A phenylalanine, set on a strand among basic side chains, marked this site on the target, a bacterial YbaK/aminoacyl-tRNA synthetase-associated domain-containing protein. A 92-residue minibinder lay across the site with its second and third helices. All structures and effects on binding described here were predicted by computation, and none was measured at the bench.

Target sequence: MNKEEIFNFLNEKDFWHEITEHKAVYNMEELSEVDLPYPEADAKNLFVRDDKKKNFYIISVQGNKRVDLKEFRAKNGTRRLSFASETDLMNVMGLIPGAVSPFGMLNDSDCMVQFFIDEDFLKEPGLIGVHPNDNTATVWVKTEDLIAIIKERGNQVHVTQI

Starting binder: SLKAQFEQFLEDLKNIYEEAKGEMNEADQKVVLAQMDEIIYQGSQVFGEYGLEEDLTEEEYEDYEDILRDSFDFLKGEFRAFIKLIIRLRNQ

Predicted starting complex, target first:
Amino acid sequence: MNKEEIFNFLNEKDFWHEITEHKAVYNMEELSEVDLPYPEADAKNLFVRDDKKKNFYIISVQGNKRVDLKEFRAKNGTRRLSFASETDLMNVMGLIPGAVSPFGMLNDSDCMVQFFIDEDFLKEPGLIGVHPNDNTATVWVKTEDLIAIIKERGNQVHVTQI
Amino acid sequence: SLKAQFEQFLEDLKNIYEEAKGEMNEADQKVVLAQMDEIIYQGSQVFGEYGLEEDLTEEEYEDYEDILRDSFDFLKGEFRAFIKLIIRLRNQ
């Protein structure tokens, strides 16, 4: 699914959402210069894999946070982790670097990616802002709706403190 | 060694920033610096996970070589995005 297909999906399923279109952005500092309606709900999304190249993860945290992979491994009982390659990103989710998003799991036909979302996104306002598989827009949805979308697909979802 | 390659990657990243920063205003320098710092942090996460702070034994190197090379390919992709960011900001 591309950007337009994501928008159509959200409309057809009647999920609340809000869209901001912008120039392609490459980091949270650049995104912070865009006039965004819910800046506190902006997410940073990491695509990581283990040392066996068998388990893939998307980790979503608030944009001002950094993920410590050693701490993540210890807390969640994973193997040693590294960032997934550009080739992995394209093959598994059909995304380019800079466009990593939980919506990329809509392209994960085998449901092999596990979604780890920081429980802080459930706190007020209960929203999460992510790219619609394209780094020229940001879409806000209700955190509970995003979780439900990914769970209904069959991907594993973990809501925890990251 | 992969440790030496990573160190060279970091040096190249910093050199590109230093060469470009004089052509940018303070706000643009902040954006580019933030991206550079994120790439350095990403690399340090892999470095820390696989124990690259110390020289690896030959056996350890063989065990981790494929995953570390793939991780390096990820970082090279981040480096290309960093270059694109600099070019875009310079052309504004």

Each trial was compared with the baseline, the best design up to that point. Carrying the first mutation, S71W, the binder was predicted to attach far less firmly. In helix 3, the serine had hydrogen-bonded to target S82, whereas tryptophan lay against target S82 and F83 without that bond. Helix 2 also lost contacts with target N27, E29 and R66, suggesting that the bulky ring disturbed the binder's seating.

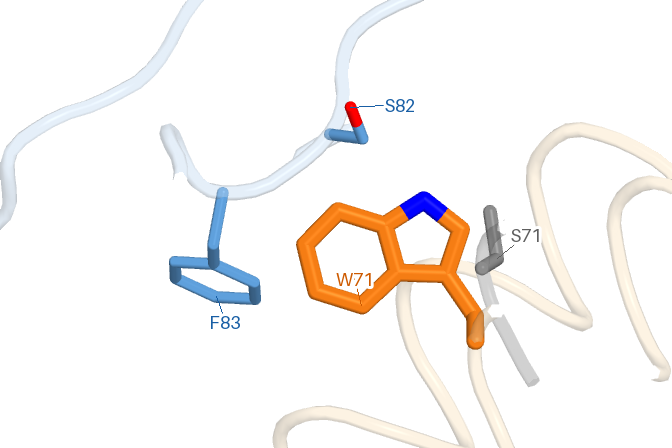
S71W, with the old binder laid onto the new pose, the old side chain in gray, the new one in orange and target S82 and F83 in blue. These views use one predicted model apiece and draw its polar contacts as dashes; the text counts only contacts that most of the models share.

For the R88K variant, expected binding was on par with the baseline's. Late in helix 3, arginine had bonded to the backbone of target A24, rested on Y26 and formed a salt bridge with E30. Lysine kept only the bridge, so the other contacts seemed dispensable. As with every tie, the mutation was not carried forward.

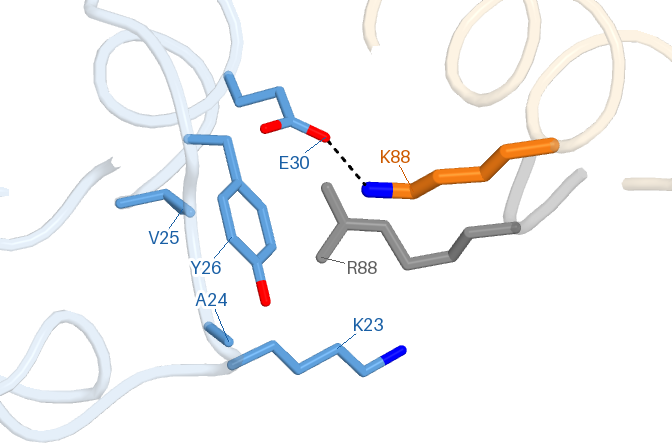
R88K beside target A24, Y26 and E30.

The E7D variant, modelled with the target, seemed no different as a binder. Neither acid made steady contact from this position in helix 1. Binder E59 and D63 picked up salt bridges to target K52, to no evident benefit.

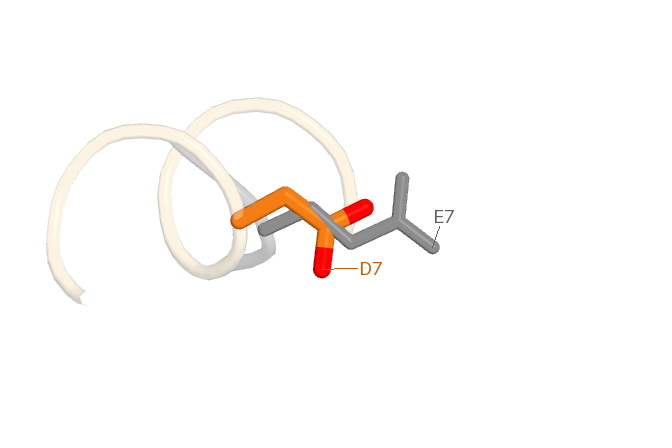
E7D, with no target residue near enough to be drawn.

With E49L, the predicted grip was far looser than before. The helix 2 glutamate had nestled among target L69, K70, R73 and R80, pairing with the charge of R73 and bonding to the backbone of K70. Leucine merely grazed K70, and the binder's neighboring G48 and Y50 lost contacts too. Disengaging from this basic patch probably accounted for the drop.

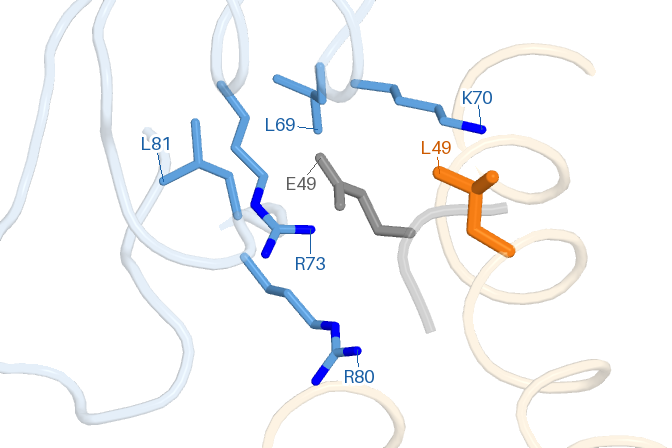
E49L among target L69, K70, R73 and R80.

Computed affinity following Q45V turned out lower. From helix 2, glutamine had both leaned on target L69 and hydrogen-bonded to its backbone. Valine still touched L69 and added target F83, but its side chain cannot make a hydrogen bond, and the extra nonpolar contact was apparently a poor exchange.

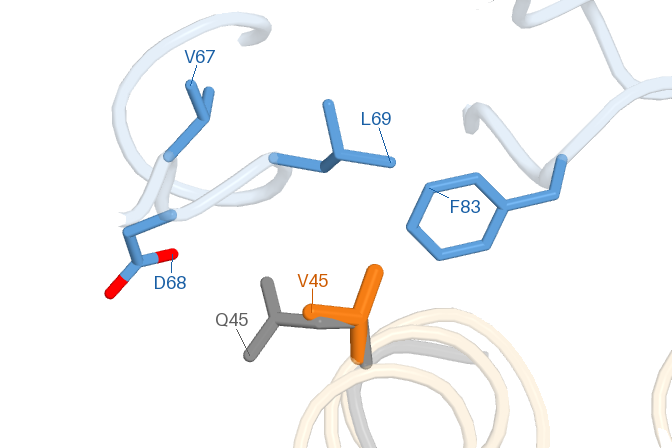
Q45V near target L69 and F83.

Carrying E49W, the binder was predicted to attach about as firmly as the baseline. Tryptophan gave up the glutamate's salt bridge to target R73 but lay along target K70, R80 and L81. A negative charge therefore seemed optional here, provided the side chain stayed engaged with the patch, as a broad aromatic ring could and leucine had not.

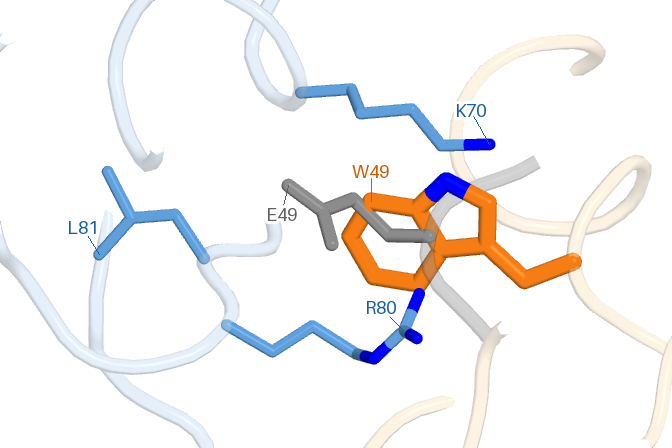
E49W with target K70, R80 and L81, the old binder laid onto the new pose.

For the double mutation D70T and G77H, both in helix 3, binding was expected to be weaker than the baseline's. Aspartate had formed salt bridges with target R49 and K53, while threonine only rested against target S85. Histidine reached target P97, where glycine had made no steady contact. The lost charge pairing was a plausible cause, though neither mutation was tried alone.

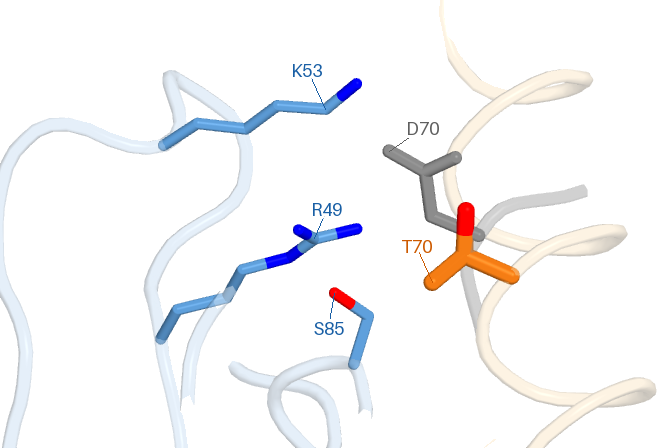
D70T with target R49, K53 and S85.

The variant combining Q45L and I67L, modelled in the complex, appeared to be a stronger binder and became the baseline. Binder L45 traded the hydrogen bond to the target's L69 backbone for contact with F83. In helix 3, isoleucine had touched target R49, D51 and K53; leucine left K53 and extended to R80 and S82. This trial alone could not divide the credit.

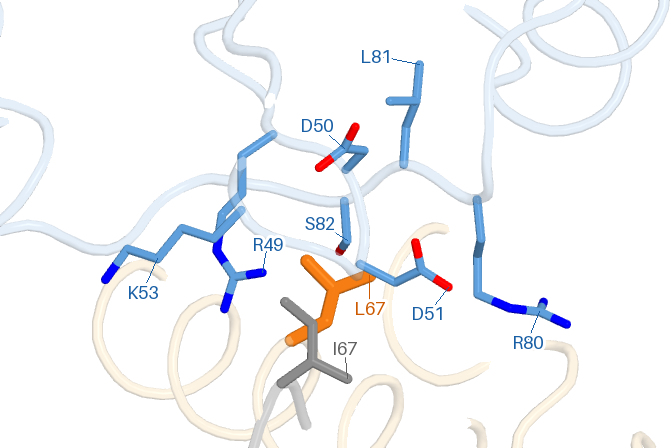
I67L among target R49, D51, K53, R80 and S82.

After the reversal L67I, with L45 retained, the modelled grip was far looser. Isoleucine touched target D51 and K53, losing the leucine's reach to R49, R80 and S82. This isolated binder L67 as a favorable change. Since the two side chains are isomers, shape was the likely reason: leucine branches farther from the backbone and also sits more comfortably in a helix.

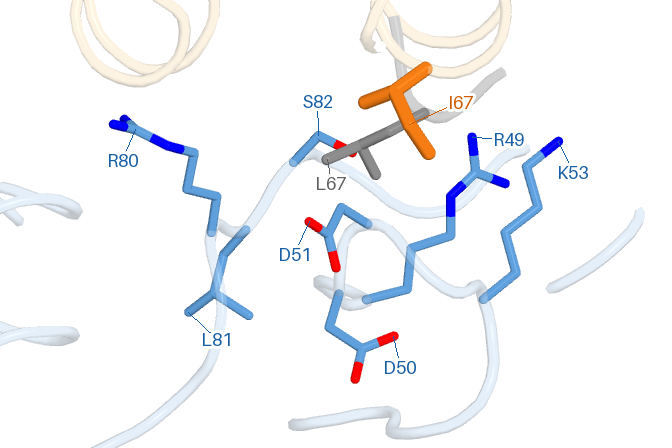
L67I with target R49, D51, K53, R80 and S82.

Predicted affinity following the other reversal, L45Q, turned out higher. Glutamine gave up the leucine's packing against target L69 and F83 and restored the bond to the L69 backbone, while binder Y41 regained contact with target V67. Leucine at 45 had evidently been a cost that L67 outweighed. The new baseline differed from the start only by I67L.

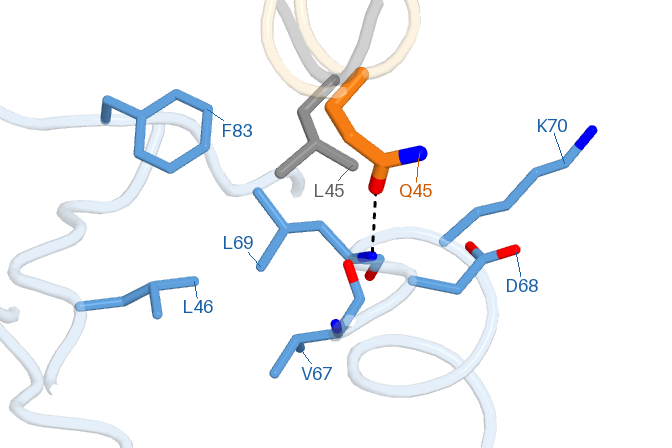
L45Q near target V67, L69 and F83.

Carrying Q35M, the binder was expected to attach more firmly, and this mutation joined I67L in the baseline. The helix 2 glutamine had touched and hydrogen-bonded to target N27, yet methionine found no steady partner. The pose shifted, bringing binder E38, Q45 and V46 against target K44, L69 and S82, respectively, while some other contacts lapsed. Releasing N27 may have let the helix settle better, but no direct methionine contact explained the gain.

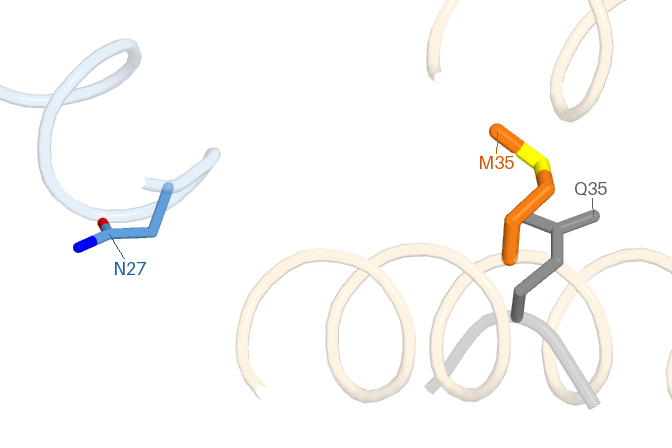
Q35M beside target N27.

For the Q45I variant, binding was predicted to be weaker than the baseline's. Isoleucine lay against target L69 and F83 without the glutamine's hydrogen bond, and the pose moved, undoing the packing of binder E38 on target K44 and of binder V46 on target S82. Valine, leucine and isoleucine had now all fallen short of glutamine, pointing to the bond to the target backbone as the important feature.

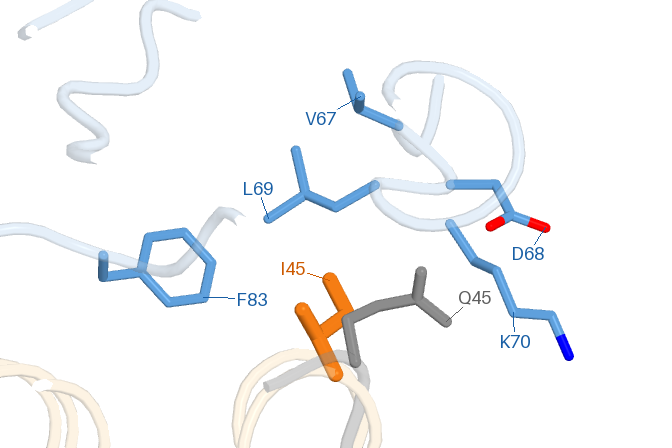
Q45I with target L69, K70 and F83.

Modelled with Y50F and L67F together, the design seemed a far weaker binder. The helix 2 tyrosine had contacted target D51, R80 and L81 and bonded to the R80 backbone; phenylalanine, lacking the hydroxyl, held none of these. Binder L67, which in the baseline's shifted pose touched just target D51 and K53, gave way to a ring spanning R49 to D51 and R80 to S82, and the pose changed. The missing hydroxyl, the added bulk or both could have been responsible.

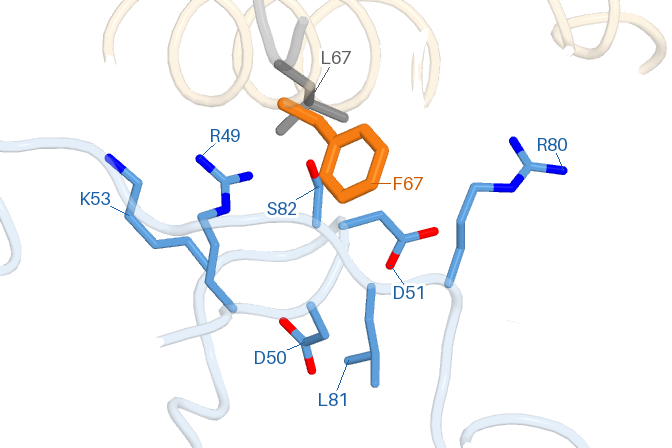
L67F among target R49, D50, D51, R80, L81 and S82.

The G48S variant's computed grip was no tighter or looser than before. In helix 2, the glycine's backbone had hydrogen-bonded to target K70, which serine only brushed. New bonds elsewhere, from the backbones of binder D37 and L89 to target R66 and V25, may have offset the loss.

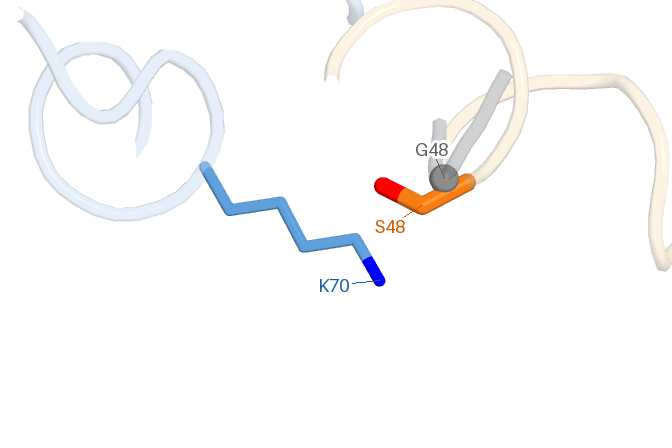
G48S beside target K70.

Modelled affinity following E38A and E78M came out lower. Alanine in helix 2 lost the glutamate's salt bridges to target K44 and R66. Methionine in helix 3 stayed against target P97 but dropped the bond to the G98 backbone. Both mutations removed polar contacts, so the cost could not be assigned to either.

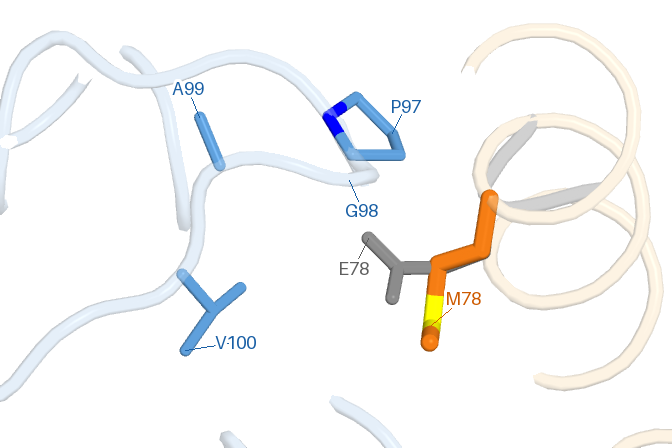
E78M near target P97, G98 and V100.

Carrying E49D and L85P, the binder was predicted to attach with roughly equal firmness. The shorter acid formed its salt bridge with target K70 instead of R73 and kept its backbone bond to R80, consistent with the patch accepting several ways of engaging it. Proline lost the leucine's contacts with target N135 and T136 and scarcely reached Y26. Proline usually strains a helix, and the contacts did not clearly explain why it was tolerated.

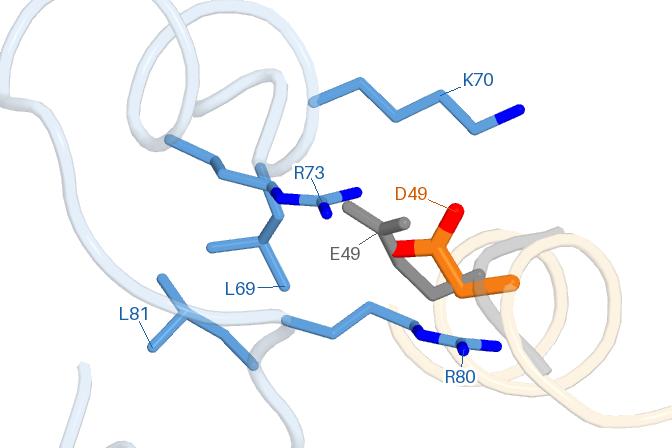
E49D among target K70, R73 and R80.

For the D73K variant, expected binding was weaker than the baseline's. The helix 3 aspartate had only skimmed target E86, and lysine made no steady contact despite the opposite charge nearby. Local contacts thus explained little, although binder G48, E49 and L89 lost interactions with target K70, R73 and H22, hinting at an indirect effect.

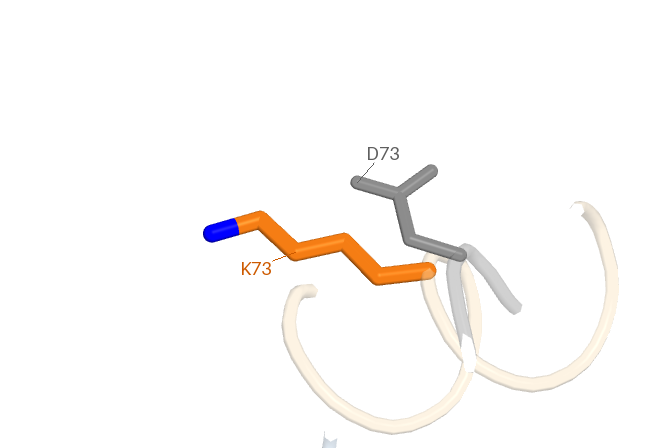
D73K, with no target residue close enough to be shown.

The variant with D73A and G77W, modelled on the target, seemed no different as a binder. Alanine lost the aspartate's glancing contact with target E86, while tryptophan settled against E86 and P97, which glycine had hardly reached. Binder E78 lost its bond to target G98 and binder F74 exchanged some partners, so gains and losses may have cancelled.

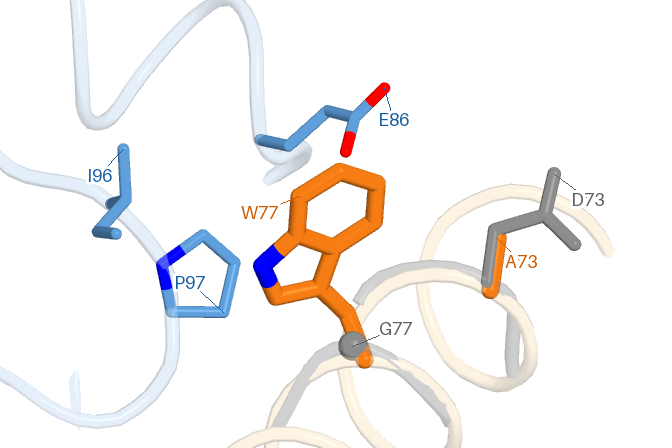
G77W and D73A with target E86, I96 and P97.

The best design of the series carried Q35M and I67L. It was predicted to bind far better than the start, and its interface was modelled with confidence.

Final binder: SLKAQFEQFLEDLKNIYEEAKGEMNEADQKVVLAMMDEIIYQGSQVFGEYGLEEDLTEEEYEDYEDLLRDSFDFLKGEFRAFIKLIIRLRNQ

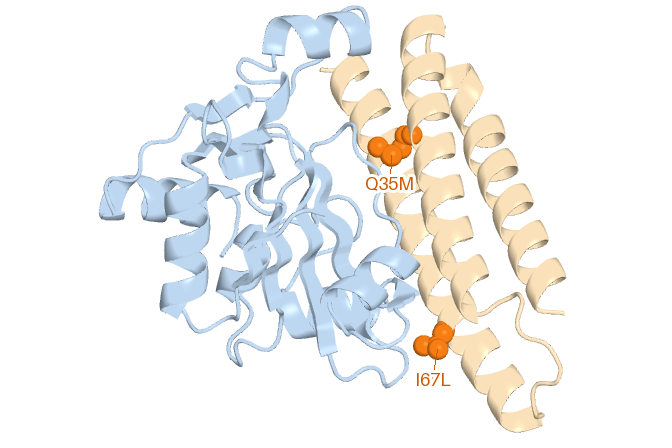
The final complex, with the target in pale blue, the binder in pale orange and the side chains changed by Q35M and I67L as orange spheres.

Overall, the predictions favored a binder that covered target F83, here with Q42, V46, S71, F74 and L75, and met the surrounding basic residues with acids. Binder E38 paired with target K44 and R66, and binder D70 with target R49, while binder Y50 and E78 bonded to the target backbone. Those four were replaced only in double mutations, all unfavorable, so their individual worth remained uncertain.

The clearest predicted preferences on the binder were for leucine over isoleucine at 67, a glutamine at 45 able to bond to the target's L69 backbone, and methionine over glutamine at 35, perhaps through its effect on the pose. Position 49 appeared to need a side chain that stayed engaged around target K70 and R80, whether acidic or a large aromatic. The predictions argued against aliphatic residues at binder position 45, leucine at 49, tryptophan in place of the small polar S71, and lysine at 73. Extra contact with target F83 was not favored when it cost the hydrogen bond made by binder Q45 or S71.